# Designing a nanobody against DnaJ homolog subfamily B member 9

The target is DnaJ homolog subfamily B member 9.

Target sequence: PHTTSPLLSRKDFYKILGVAPESNEDEIKKAYRKMALKFHPDKNSDADAEDKFKEIAEAYEILTDPKKRSIYDQFGEEGEK

Starting nanobody, numbered sequentially rather than by an antibody scheme: QVQLQESGGGLVQAGGSLRLSCAASGSISGITRMGWYRQAPGKQRELVAAISSDGSLKYANSVKGRFTISRDNAANTVYLQMNSLKPEDTAVYYCNVIDLDSDDLYLMYWGQGTQVTVSS

The predicted pose of the binder on its target:
Amino acid sequence: PHTTSPLLSRKDFYKILGVAPESNEDEIKKAYRKMALKFHPDKNSDADAEDKFKEIAEAYEILTDPKKRSIYDQFGEEGEK
Amino acid sequence: QVQLQESGGGLVQAGGSLRLSCAASGSISGITRMGWYRQAPGKQRELVAAISSDGSLKYANSVKGRFTISRDNAANTVYLQMNSLKPEDTAVYYCNVIDLDSDDLYLMYWGQGTQVTVSS
């Protein structure tokens, strides 16, 4: 199956952190701590570790700020309106 | 929490040199990594160079031998010496820091970016 172009794709922050959309802040923080350690660029030499760490850090920032999370849940990553 | 201030960008002719600086300030707990990424128009942001708290260095293949990263731990400042610059080095260069805070969270911070333009 062919997906839409990469320019139209949006990130799924819950999937990036491996948590359910109904997860509370404590569950999100716990997931981030685990993922950030796993993909820290100094500890993980995989070619994509840099990009993964950036993605999980962005997901954490958005999902742990109540206002940013509310906007994301309503409008997605693009935050229209 | 942590604020990053880049400087040193600008316009330079091919073959020339520039030195970027980035100073971290604010509520710094324990910076584990400092580095530089760059993003050219229409391209993904890519790692250019990084230096870890233990002194380990990492460079993109495209800049090895031309760019040198260093840090001043006392000043929480990272530098990127860019020699033998090429037009393809033209991009916005972003300072990046990973800090391990008092809650044992690795937090990533970005600077606002500084434009580097290399003319032929």

All structures and binding outcomes here are computed from models of the complex, not measured.

## Contacts with the target's helices and loop

What happens with L to I at position 105, Y to F at 106 and M to F at 108? In CDR3, L105 rests against target K29, Y32, R33 and Y60. Binder Y106 contacts target A36, L37, H40 and F53 and makes a backbone hydrogen bond with Y32, while binder M108 covers target F53, K54 and A57.

Result: Predicted binding is weaker, and the model cannot place the candidate reliably. No single change can be blamed, and the starting sequence remains the working design.

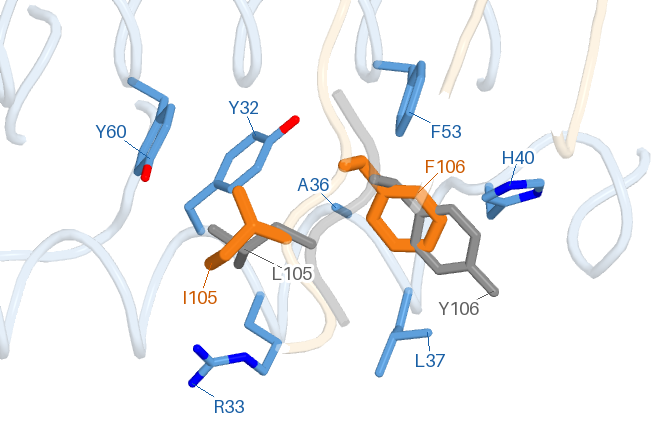
Y to F at 106 and L to I at 105 near target Y32, R33 and H40, with old side chains gray, new ones orange and the target blue. Dashes in these pictures mark polar contacts in a single prediction; the text goes by what most predictions agree on, which may be fewer bonds.

What about S to E at position 52? This CDR2 serine hydrogen-bonds to D42 in the target's loop.

Result: The candidate is a far poorer predicted binder, with no dependable pose. A longer, negative side chain is probably unwelcome beside an aspartate.

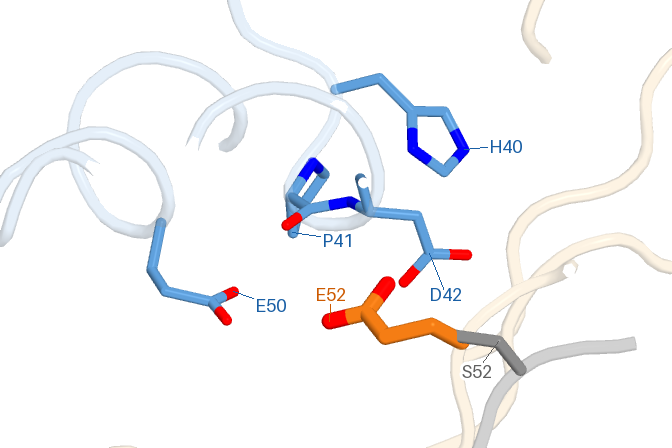
S to E at 52, laid onto the earlier pose, near target D42 and E50.

How does L to R at position 105 fare? The leucine lies against target K29, Y32, R33 and Y60.

Result: The change is expected to hurt, and the binding geometry becomes uncertain. Target K29 and R33 offer nonpolar stems to leucine, but their positive tips may repel arginine.

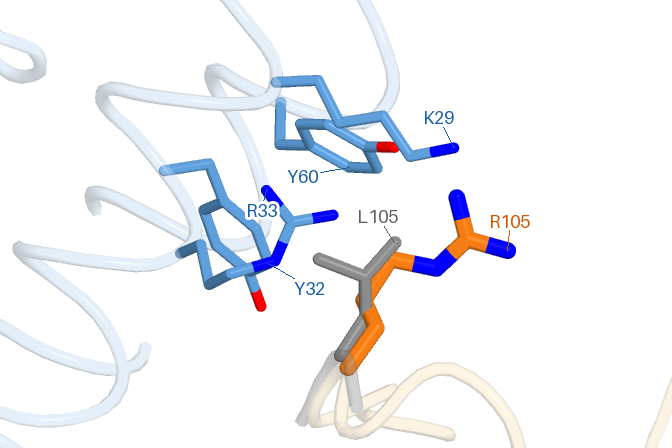
L to R at 105, laid onto the earlier pose, near target K29, Y32, R33 and Y60.

What follows from Y to H at position 106? The tyrosine sits among target A36, L37, H40 and F53.

Result: The candidate comes out behind in the prediction, without a settled pose. A smaller, more polar ring may fill this largely hydrophobic site less well.

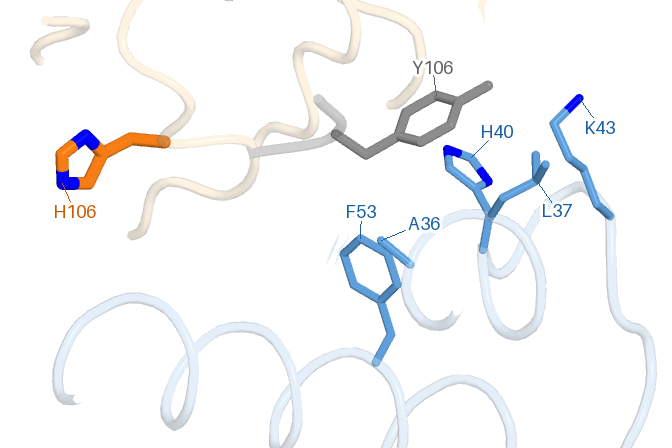
Y to H at 106, laid onto the earlier pose, near target L37, H40 and F53.

What does M to F at position 108 do alone? The methionine spans target F53, K54 and A57.

Result: The candidate is less likely to bind, by the model, and its placement is unclear. A flexible chain may follow this helix surface better than a rigid ring.

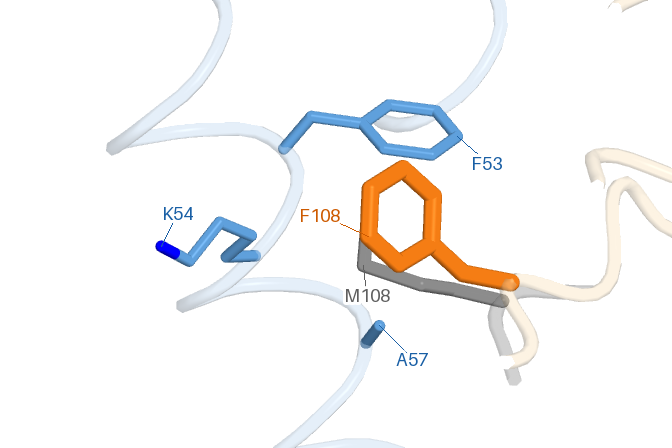
M to F at 108 near target F53, K54 and A57.

## CDR1 and CDR3 side chains

What happens with R to Y at position 33, L to W at 105 and Y to H at 106? Binder R33, in CDR1, touches target P41 and forms salt bridges with D42 and E50. The other two lie against the helix carrying target Y32.

Result: Predicted binding is much weaker, and no reliable complex emerges. The histidine already hurts alone, but each change's share is unknown.

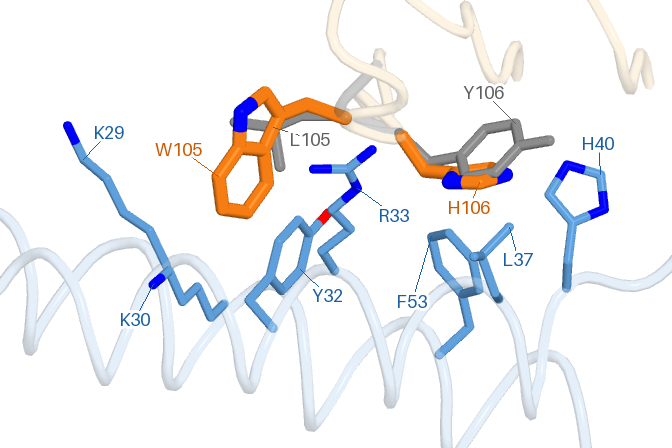
Y to H at 106 and L to W at 105 near target Y32, R33, L37 and H40.

How does R to H at position 33 compare? The arginine pairs with target D42 and E50 and leans on P41.

Result: The prediction is about level, so arginine stays. Histidine keeps the contact with target P41 and hydrogen-bonds to D42. Binder S53 gains hydrogen bonds to target D42, while binder Y37 loses its bond to target E50. The new bonds may offset the missing salt bridges.

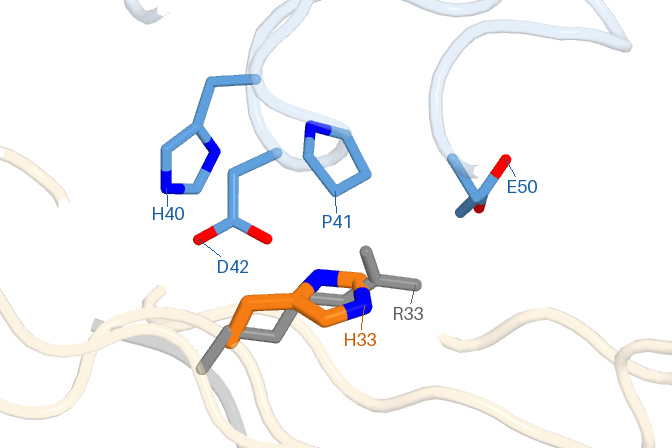
R to H at 33 near target P41, D42 and E50.

What about L to F at position 107? This CDR3 leucine rests on target Y60.

Result: The candidate falls far behind in the prediction and has no trustworthy pose. The spot may be sensitive to shape, with too little room for a ring.

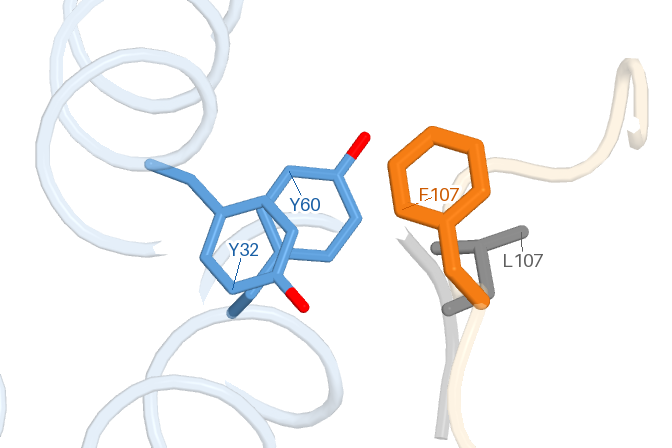
L to F at 107, laid onto the earlier pose, near target Y32 and Y60.

What follows from T to L at position 32? This CDR1 threonine hydrogen-bonds to target H40.

Result: The change is expected to hurt badly, and the model finds no convincing placement. Leucine is bulkier and lacks the hydroxyl, so crowding or a lost bond could be responsible.

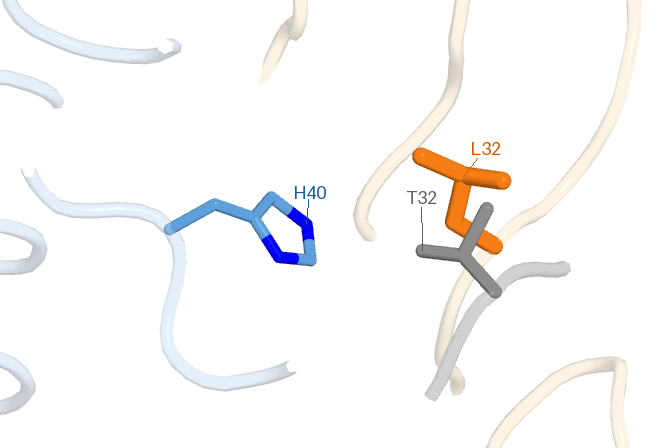
T to L at 32 near target H40.

How does Y to Q at position 106 fare? The tyrosine contacts target A36, L37, H40 and F53.

Result: This is a much poorer predicted binder, with an unresolved pose. Together with the histidine result, it suggests that the site needs a broad aromatic surface.

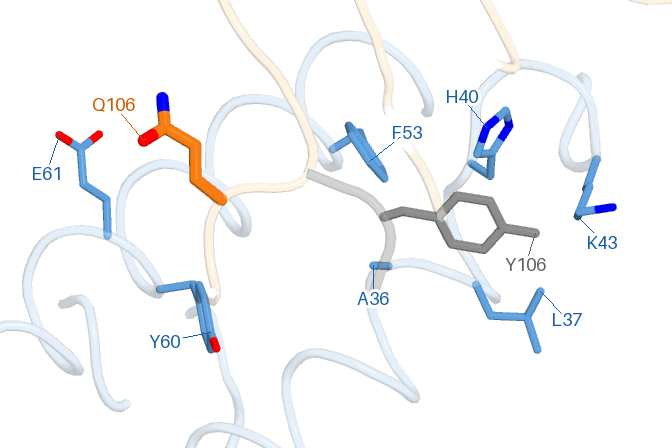
Y to Q at 106, laid onto the earlier pose, near target L37, H40 and F53.

## CDR3 at the edge of the interface

What does D to G at position 104 do? This CDR3 aspartate only grazes target R33.

Result: Predicted binding is stronger, and the candidate becomes the working design. Glycine also just grazes target R33, so contacts do not explain the gain. Its flexibility may help the loop turn.

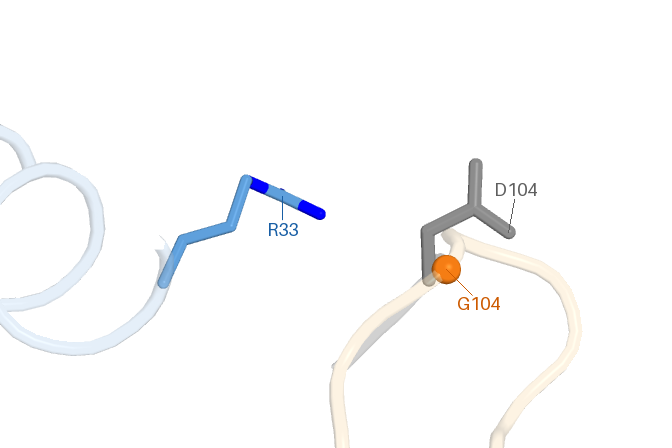
D to G at 104 near target R33.

What about L to I at position 107? The leucine sits against target Y60.

Result: The candidate comes out behind in the prediction and is set aside. Isoleucine also touches target Y60, leaving no evident cause in the contacts.

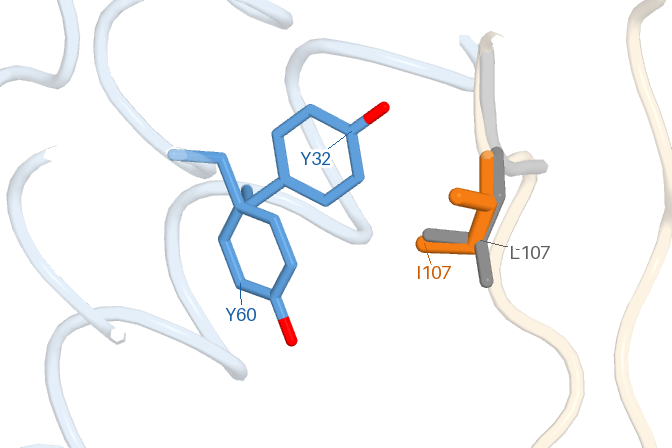
L to I at 107 near target Y32 and Y60.

What happens with D to N at position 101? This CDR3 aspartate has no lasting contact with the target.

Result: Predicted binding is essentially unchanged, and the change is not kept. Asparagine makes no lasting contact either, so this charge seems to matter little here.

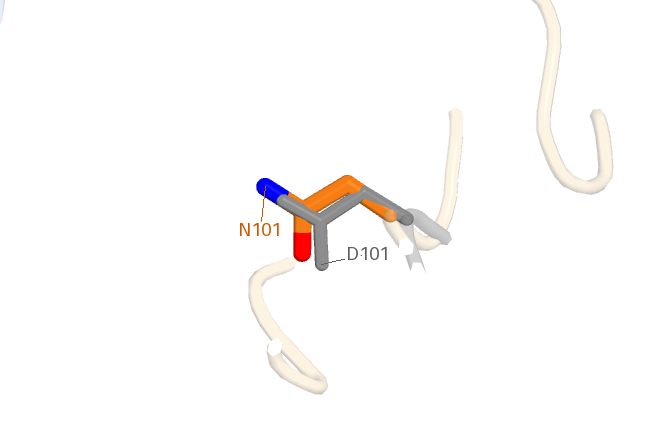
D to N at 101, with no target residue close enough to draw.

How does D to G at position 99 compare? This aspartate, also in CDR3, has no consistent partner on the target.

Result: The candidate is a far better predicted binder and becomes the working design, now with G99 and G104. The glycine has no partner either, but contacts shift elsewhere. Binder T32 now packs against target H40, and binder S53 gains a backbone hydrogen bond with target D42, while binder S52 loses its bond there. Binder R33 leaves target P41 and D42 and settles against E50. Added flexibility or reduced negative charge may let the loops seat differently.

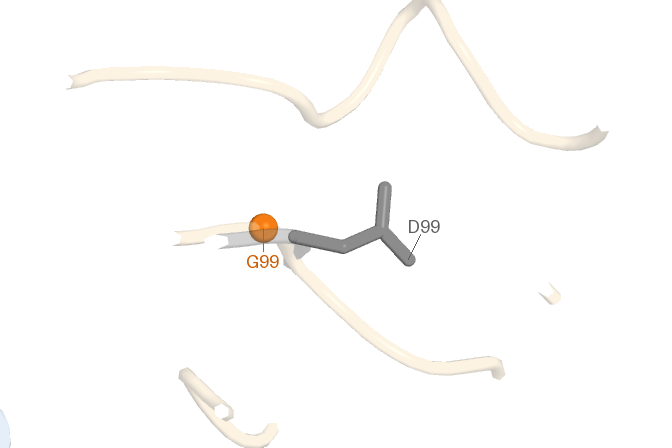
D to G at 99, with no target residue near enough to show.

What does L to I at position 107 do in this background? The leucine now touches both Y32 and Y60 of the target.

Result: The prediction barely moves, so leucine stays. Isoleucine holds the same contacts. Binder Y37 gains a hydrogen bond to target E50, but binder D103 loses its backbone bond with target R33, and binder Y106 loses touch with target K43 and F53. These shifts may cancel out.

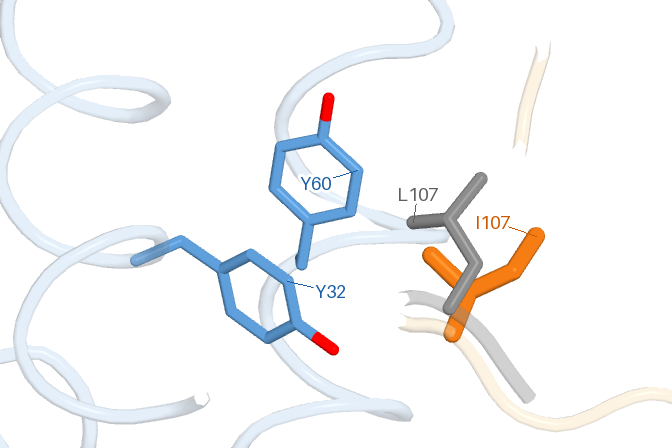
L to I at 107 beside target Y32 and Y60.

## Across the CDR loops

What follows from I to T at position 28? This CDR1 isoleucine makes no regular contact with the target.

Result: The candidate is less likely to bind, by the model, and is dropped. Threonine also stays clear of the target. Binder S52 regains its bond to target D42, but binder T32 and R33 no longer pack against target H40 and E50, respectively. The effect is probably indirect, through the shape of CDR1.

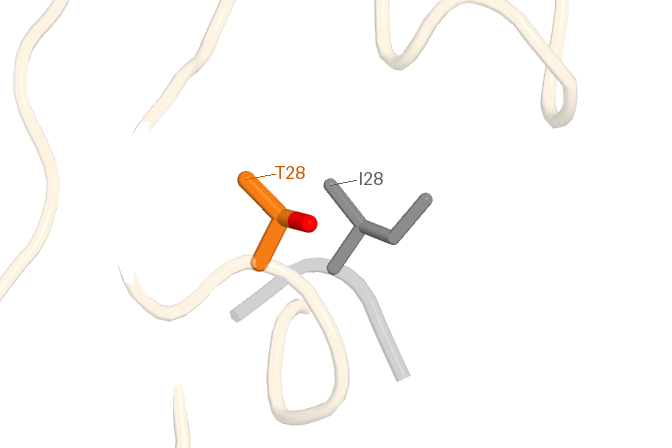
I to T at 28, with no target residue close enough to draw.

How does L to W at position 105 fare alone? The leucine nestles among target K29, Y32, R33 and Y60.

Result: Predicted binding is far weaker, so leucine stays. Of those neighbors, tryptophan keeps only target R33. Binder D103 loses its salt bridge with target K29 and its backbone bond with target R33, although binder Y37 gains a bond to target E50. The large ring probably cannot fit where leucine does.

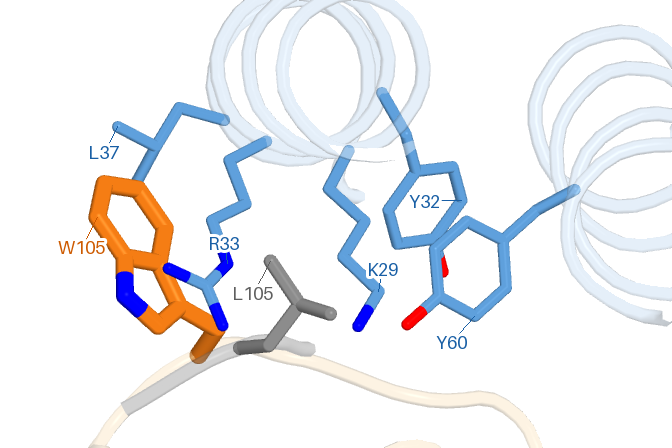
L to W at 105 near target K29, Y32, R33 and Y60.

What happens when I to T at position 28, D to N at 101 and L to I at 107 are combined? Binder I28 and D101 have no steady partners, while L107 touches target Y32 and Y60.

Result: The candidate comes out ahead in the prediction, and all three changes enter the working design. Binder T28 remains out of contact, N101 brushes target Y60, and I107 keeps leucine's partners. Binder Y37 gains a hydrogen bond to target E50, while binder R33 loses packing against E50 and binder Y106 loses it against target K43 and F53. None of these changes helps alone, and the contacts do not clearly explain their joint benefit.

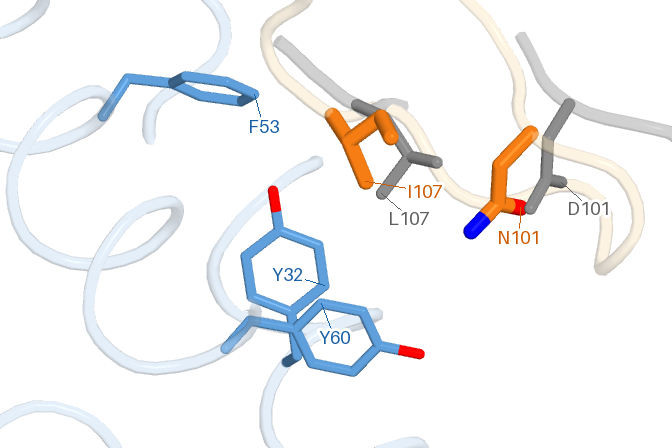
L to I at 107 and D to N at 101 near target Y32, F53 and Y60.

What about R to Q at position 33, S to N at 52 and Y to R at 106? Binder R33 forms a salt bridge with target E50, and binder S52 rests on target D42. Binder Y106 touches target L37 and H40 and has a backbone bond with Y32.

Result: The candidate is much less likely to bind, by the model, with no credible pose, and is discarded. Losing the tyrosine fits earlier results, but its effect cannot be separated from the others.

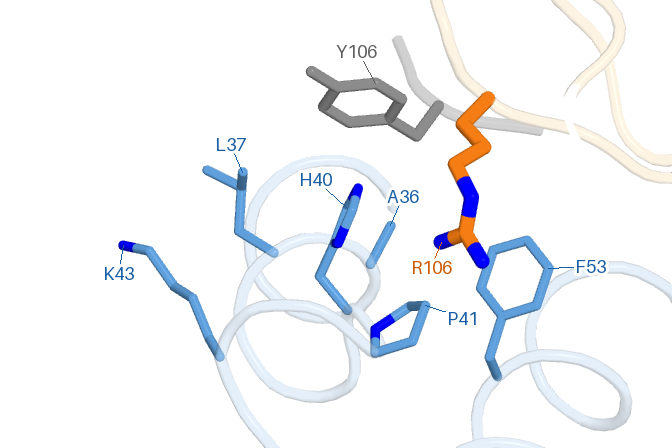
Y to R at 106 near target L37, H40 and F53.

## The whole interface

The best design carries T28, G99, N101, G104 and I107. It is a far better predicted binder than the start, with a confidently modeled interface.

Final sequence: QVQLQESGGGLVQAGGSLRLSCAASGSTSGITRMGWYRQAPGKQRELVAAISSDGSLKYANSVKGRFTISRDNAANTVYLQMNSLKPEDTAVYYCNVIGLNSDGLYIMYWGQGTQVTVSS

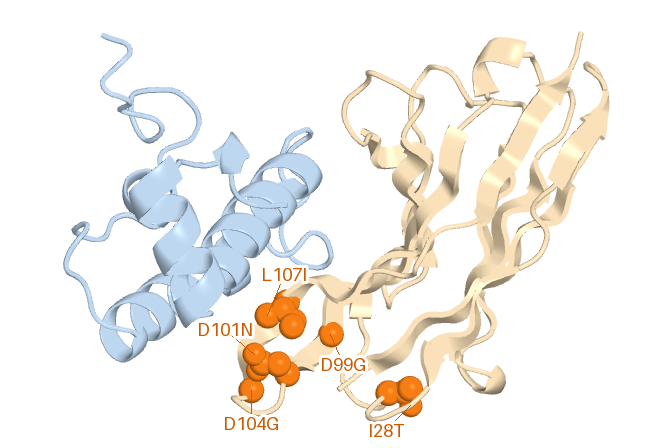
The final complex, with the target pale blue, the binder pale orange and side chains that differ from the start as orange spheres.

Against the target's helices, the predictions favor closely fitting, mostly nonpolar side chains: leucine at binder position 105, tyrosine at 106, leucine or isoleucine at 107 depending on background, and methionine at 108. Binder I98 and framework Y37, L47 and W110 add packing, and binder D103 pairs with target K29, though none of these is varied.

At the target's loop, the predictions favor small polar residues, with binder T32 facing target H40 and binder S52 and S53 facing target D42. Binder R33 pairs with target E50, although histidine does about as well in the starting background. Glycine is favored over aspartate at binder positions 99 and 104, despite little or no direct contact.

The changes to avoid, by these predictions, are arginine or tryptophan at binder position 105, smaller polar residues at 106, phenylalanine at 107 or 108, leucine at 32 and glutamate at 52. Threonine at 28 is favored only in combination with N101 and I107.